Fitting a nanobody to a phage gp6-like head-tail connector protein

The surface this nanobody covers on its target, a phage gp6-like head-tail connector protein, runs from a helical face bearing both hydrophobic and polar side chains to a neighbouring loop and short strand. Every structure and every binding outcome described here is computed rather than measured.

Target sequence: MEFATLDEVKHHLRYDDNDHDKILKIYLQTATLLVKNYITDEITNEMLPVLKTATLLMTGYFDDNRNSENGAEFGNFLPAPVRQILSPYRTPTI

Starting nanobody, numbered sequentially along the chain and not by an antibody scheme: EVQLVESGGGLVQPGGSLRLSCTTSTSILRALIMGWYRQAPGKQRELVASIGIEGLTYYADSMKGRFTISRDNARNTVFLEMNNLTTEDTAVYYCNALVLLTGGRLRYYWGQGTQVTVSS

Modelled complex:
Amino acid sequence: MEFATLDEVKHHLRYDDNDHDKILKIYLQTATLLVKNYITDEITNEMLPVLKTATLLMTGYFDDNRNSENGAEFGNFLPAPVRQILSPYRTPTI
Amino acid sequence: EVQLVESGGGLVQPGGSLRLSCTTSTSILRALIMGWYRQAPGKQRELVASIGIEGLTYYADSMKGRFTISRDNARNTVFLEMNNLTTEDTAVYYCNALVLLTGGRLRYYWGQGTQVTVSS
């Protein structure tokens, strides 16, 4: 289950062609996995707009950091804006 | 610490083929995006191919049809099969992985690179 569509990713990142669809889909699948792994609560319909926003933000970070050799991109954590909007759906764990 | 180890580079004649391997020291299931980059002398490092954890692949336009990326999750290995090589493919090839570490940490790791030389 993905929290955004490829078309939404393309709109968010301002792509207007199909040349990058596969790499954007990889980013979307990866972002969805990261968002799922970060929250601890069972997913409900009320959460979906926030999960979509978090997913789109993550695809942006991946797209910006495609040449990661020179980036200081993620460091040791998900980006702070992503962590902040997901925090209501997290119970502190191990 | 996660280590990526490339192998399979070498000298090959134009039209030839090579298979590069990249093995991770951790479970490849924690490597969310893996890929191959290359850097020729005097040029910037460029993305060659990427593969996601579910097996979706991406190739840079100039590599389409000649290169194939794949992953073998049981062996913690990603491959790059390169066919119909030309002198323009001469470069150091680097394996790269985005890894999810314990505690929700994300980090990119790079291998040390393997030289591919295409020469008559």

At the start, the binder's CDR1 loop lays L32 and I33 across target I26, Y27, T30 and L34, while CDR2 covers target K22, I23, K25 and I26. CDR3 reaches target L34, F62, F74 and N76, and the framework meets target R66 and S68. Each trial edits the incumbent, the best design so far, and is compared with it.

Does Y58→S in CDR2 weaken the interaction with the target? No, the predicted interaction is essentially unaffected. Tyrosine rests against target K22 and I23, and serine keeps both contacts while adding a hydrogen bond to the I23 backbone. That bond may make up for the missing ring. The starting design remains the incumbent.

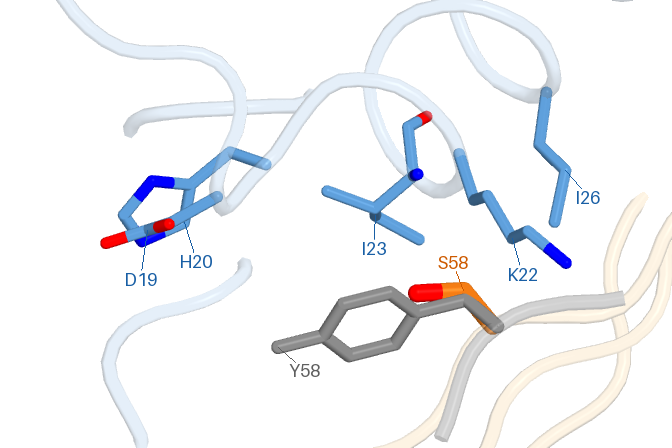
Binder Y58→S, with the old side chain in gray, the new one in orange, and target residues including K22, I23 and I26 in blue. In every panel, a dashed line is a polar contact in that particular model; the text follows the consensus of the predictions, so the two can differ.

What does Y58→N do to affinity for the target? It lowers the predicted affinity, and the edit is dropped. Asparagine still lies against target K22 and I23, but it has neither tyrosine's broad ring nor the hydrogen bond serine makes, which may be why it falls short.

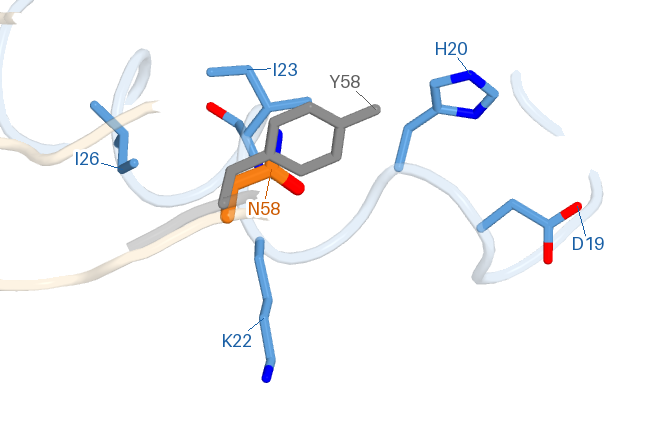
Binder Y58→N beside target K22, I23 and I26.

Claim: the L32→T variant is a better binder than the incumbent. Agree or disagree? Disagree; it is predicted to be about equal. In CDR1, leucine sits against target T30 and L34, whereas the shorter threonine only grazes T30 and L33. The lost packing appears to cost little, but with no gain, leucine stays.

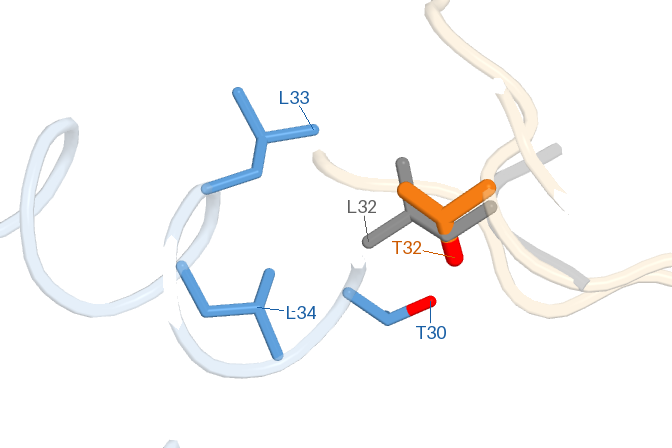
Binder L32→T with target T30, L33 and L34.

Does E54→Y in CDR2 weaken the interaction? No, the modelled interaction tightens, and this variant becomes the incumbent. Glutamate scarcely reaches target Q29, while tyrosine settles against it. A plausible reading is that this part of the helix prefers an uncharged side chain with ample nonpolar surface to a carboxylate, which is costly to take out of water.

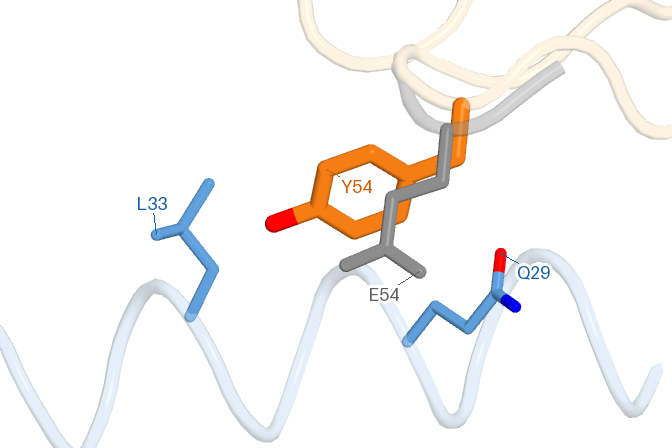
Binder E54→Y next to target Q29 and L33.

What does L29→S in CDR1 do to affinity? It raises the computed affinity, so S29 joins Y54 in the incumbent. Neither leucine nor serine makes lasting contact with the target. The one new feature, binder D61 coming close to the similarly charged target D19, should if anything be unfavorable, so the contacts do not explain the gain.

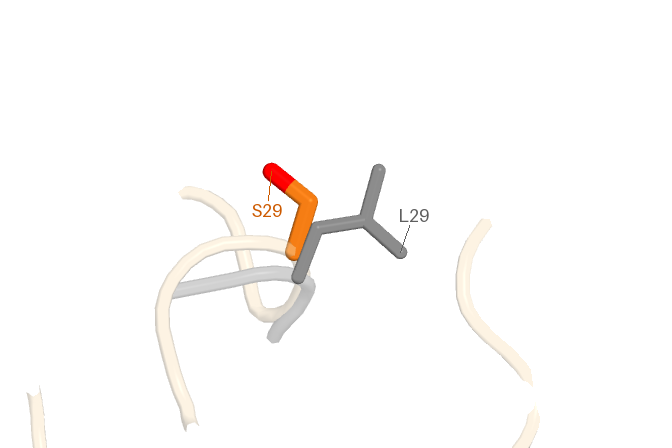
Binder L29→S, with no target residue near enough to draw.

Claim: the variant with Y58→K and L106→F binds better than the incumbent. Agree or disagree? Disagree; it is predicted to bind far worse, and both edits are discarded. In the incumbent, Y58 lies on target K22 and I23, while L106 in CDR3 touches target L34 and pairs its backbone with that of N76. The variant cannot be placed reliably, so its contacts are unknown. Lysine might be repelled by target K22, or phenylalanine might crowd its site, but the two effects cannot be separated.

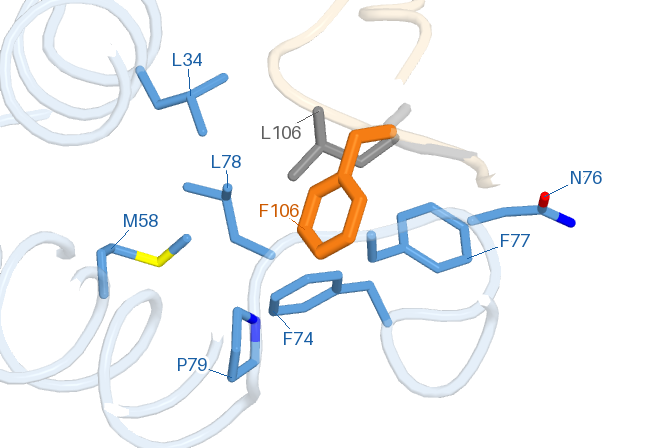
Binder L106→F, with the variant laid onto the earlier design's pose, among target residues including L34, F74 and N76.

Does R107→T in CDR3 weaken the interaction? No, the computed interaction is much the same, and the incumbent stands. Both residues only brush target G75 and N76, so arginine's length and charge seem to contribute little in this pose. Binder Y108 also loses its contact with target A72, at no evident cost.

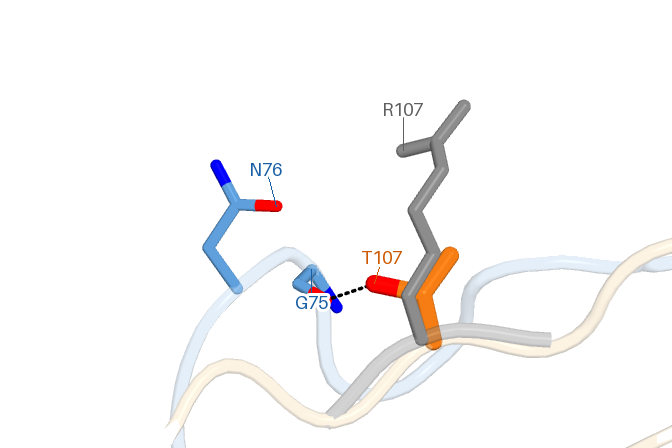
Binder R107→T near target G75 and N76.

What do L106→I and R107→T together do to affinity? They leave the predicted affinity about unchanged, and neither is kept. Isoleucine preserves the contact with target L34 and the backbone bond to N76 while also reaching F74 and L78, and threonine now hydrogen-bonds to N76. Elsewhere, binder L100 meets target N37, binder D61 parts from target D19, and binder Y108 loses target A72. A fuller set of contacts need not mean stronger predicted binding.

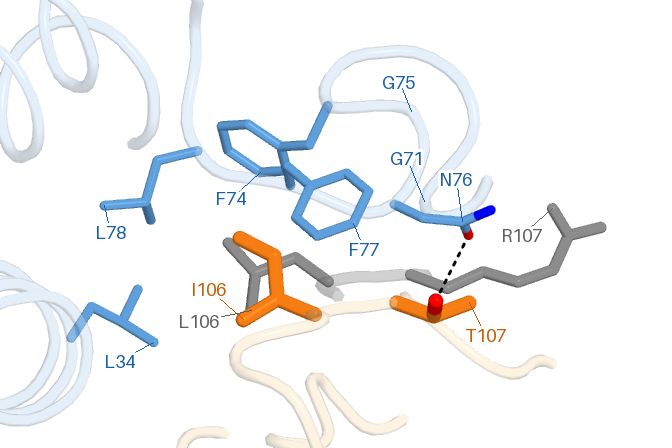
Binder L106→I and R107→T with target residues including L34, F74, N76 and L78.

Claim: the L106→T variant is a better binder than the incumbent. Agree or disagree? Disagree; the prediction puts them about level, so leucine stays. Threonine retains both the packing against target L34 and the backbone bond to N76, which may explain why it serves as well as leucine or isoleucine. Binder Y37 gains packing and a hydrogen bond with target S68, binder Y54 reaches target L33, and binder D61 leaves target D19, all without net benefit.

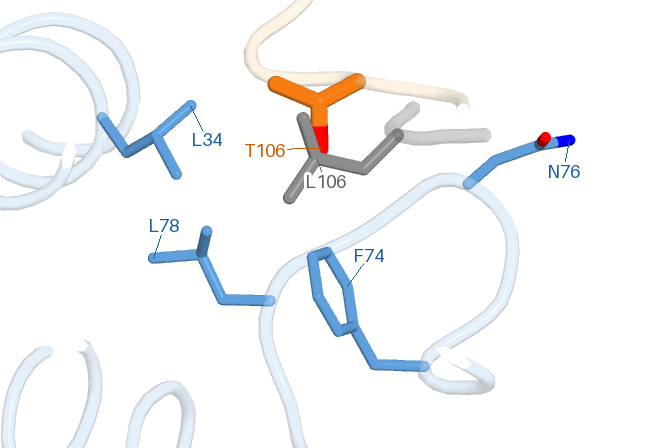
Binder L106→T with target L34, F74, N76 and L78.

Does I28→L in CDR1 weaken the interaction? No, the modelled interaction is essentially unaffected. Neither side chain engages the target consistently, and exchanging these hydrophobic isomers presumably changes little. The incumbent keeps I28.

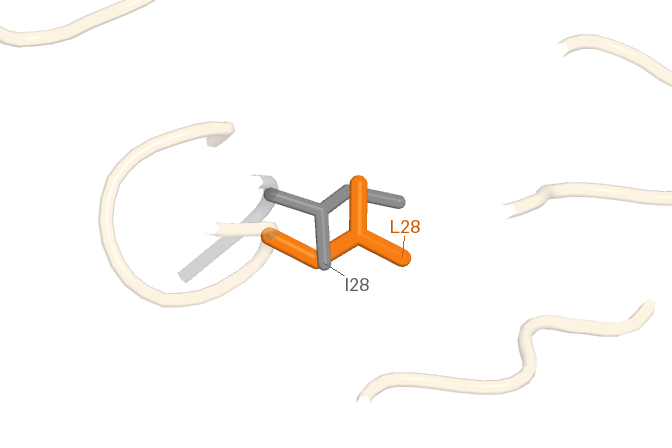
Binder I28→L, with no target residue within drawing range.

What does L56→A in CDR2 do to affinity? It lowers the expected affinity, and leucine is retained. Leucine lies across target K25 and I26, where the lysine's hydrocarbon stem and the isoleucine offer a nonpolar surface. Alanine makes only glancing contact with I26 and Q29. The lost packing probably accounts for the decline, which comes even though binder D61 no longer sits close to target D19.

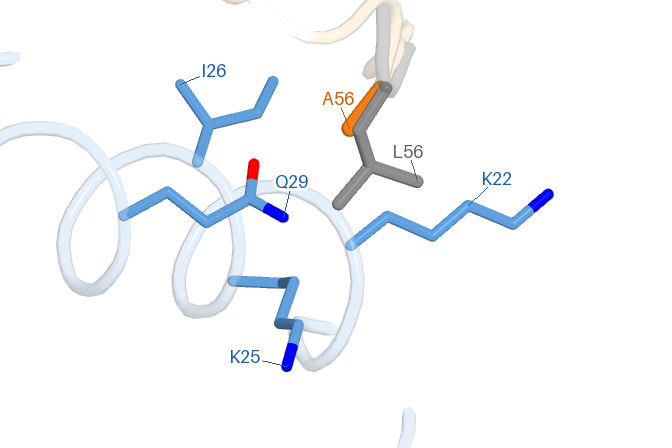
Binder L56→A facing target K22, K25, I26 and Q29.

Claim: the variant with Y54→K and Y108→M binds better than the incumbent. Agree or disagree? Disagree; its predicted binding is far worse, and neither edit is carried forward. Binder Y54 had rested on target Q29, and Y108 in CDR3 on target G71, A72 and F74. No dependable pose emerges for the variant. Replacing flat rings with flexible chains could loosen either patch, but the loss cannot be assigned to one edit.

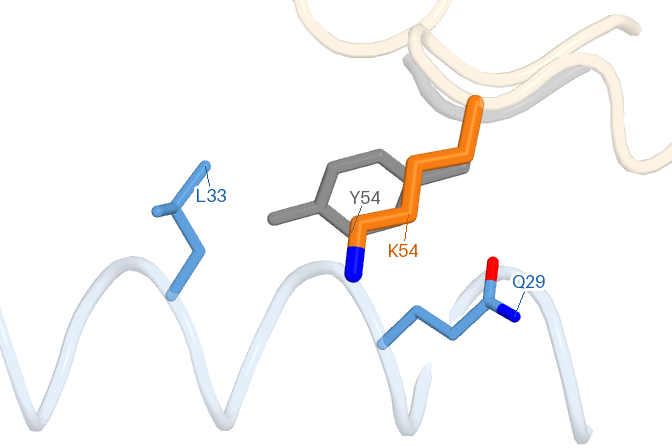
Binder Y54→K near target Q29 and L33, with the variant laid onto the earlier design's pose.

Does G52→H in CDR2 weaken the interaction? Yes, it greatly weakens the predicted interaction, so glycine stays. Glycine lightly touches target I26, and with histidine the complex can no longer be modelled with confidence. There may be no room for a ring so near the helix, or the loop may depend on glycine's backbone freedom.

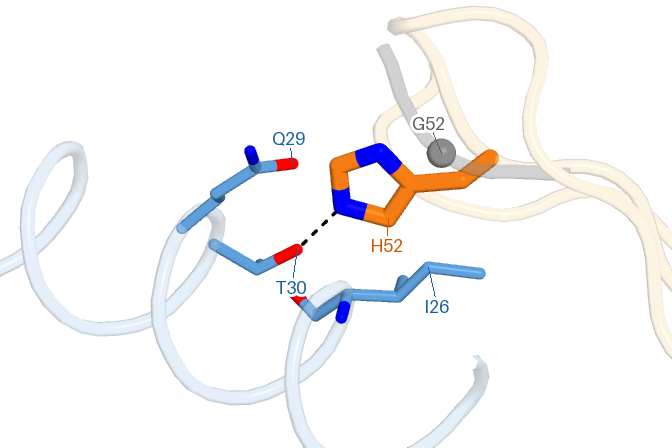
Binder G52→H with target I26, Q29 and T30.

What does T102→P in CDR3 do to affinity? It leaves the computed affinity about where it was, and the edit is not adopted. Neither residue holds a contact with the target, and the loop apparently tolerates proline's more restricted backbone.

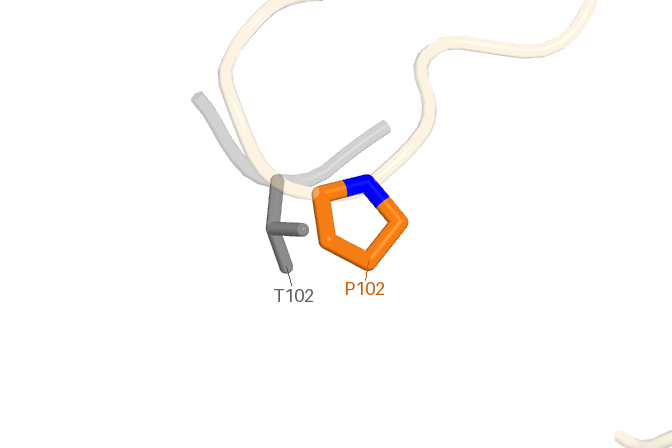
Binder T102→P, with no target residue close enough to show.

Claim: the variant with Y54→N and Y58→H binds better than the incumbent. Agree or disagree? Disagree; it is expected to bind worse, and both tyrosines remain. Asparagine only skims target Q29, where tyrosine had packed, while histidine keeps the contacts with target K22 and I23. Binder D61 also moves off target D19. Reduced packing at position 54 is a possible cause, though the smaller, more polar ring at 58 could matter too.

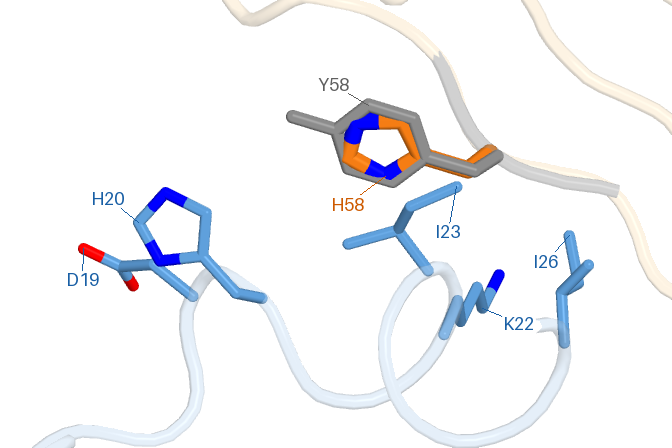
Binder Y58→H beside target K22, I23 and I26.

Does combining Y54→L with N96→Q weaken the interaction? No, the predicted interaction tightens greatly, and both edits enter the incumbent. Leucine touches target Q29 more lightly than tyrosine did, but keeps the position nonpolar. In CDR3, N96 had no lasting target contact, whereas glutamine, one methylene longer, hydrogen-bonds to the backbone of target R66. Binder R45 gains hydrogen bonds to target N67 and the S68 backbone, while binder L47 and Y108 lose their packing on target R66 and A72, respectively. The extra reach of Q96 may help secure the target loop against the framework, but neither edit is tested alone, so the credit belongs to the pair.

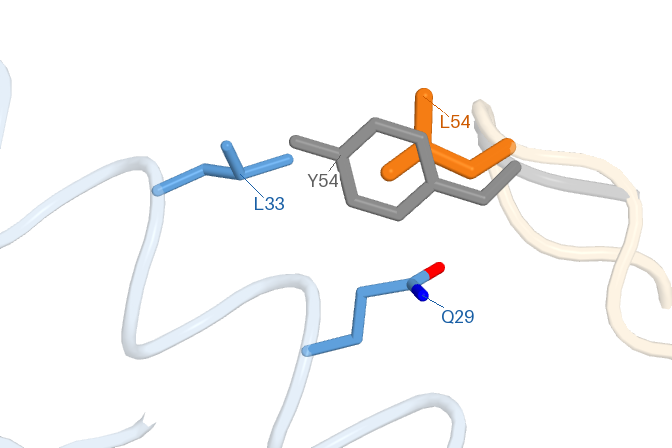
Binder Y54→L next to target Q29 and L33.

This incumbent is the best design overall. It differs from the start by L29→S, E54→L and N96→Q, and is predicted to bind far better, with a confidently modelled interface.

Final sequence: EVQLVESGGGLVQPGGSLRLSCTTSTSISRALIMGWYRQAPGKQRELVASIGILGLTYYADSMKGRFTISRDNARNTVFLEMNNLTTEDTAVYYCQALVLLTGGRLRYYWGQGTQVTVSS

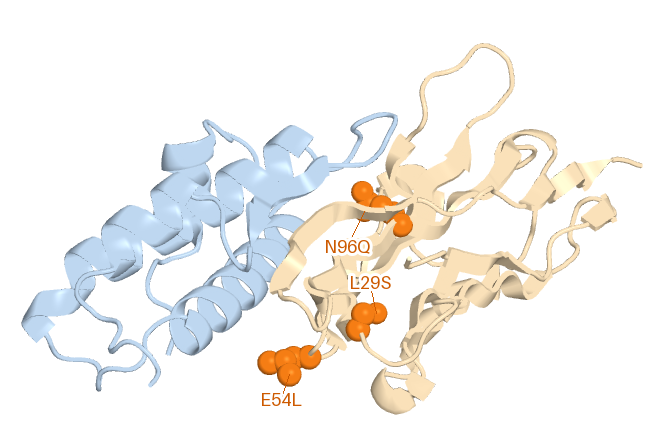
The whole final complex, with the target in pale blue, the binder in pale orange, and the side chains from L29→S, E54→L and N96→Q as orange spheres.

On the target's helical face, the predictions favor mostly hydrophobic packing, supplied by binder L32, I33, L56 and Y58. Position 56 appears to need more bulk than alanine offers, whereas 32 tolerates threonine. Position 58 accepts tyrosine or a hydrogen-bonding serine. The improved designs carry tyrosine or leucine at 54, and serine at 29 helps for reasons the contacts leave unexplained.

Along the target's loop and strand, the favored design makes hydrogen bonds, often to backbone atoms. Binder Y37, R45, Q96 and W110 hold target R66 through S68. The backbones of binder G104, L106 and Y108 pair with the target between A72 and F77, and binder L98, L100, L106 and Y108 together cover target F62, F74 and F77. Binder R105 and R107 form salt bridges with target E73, although threonine could replace R107, as it could L106, in an earlier incumbent.

The predictions argue against histidine in place of binder G52, alanine at 56 and asparagine at 58. They also disfavor Y58→K with L106→F, Y54→K with Y108→M, and Y54→N with Y58→H, each judged only as a pair.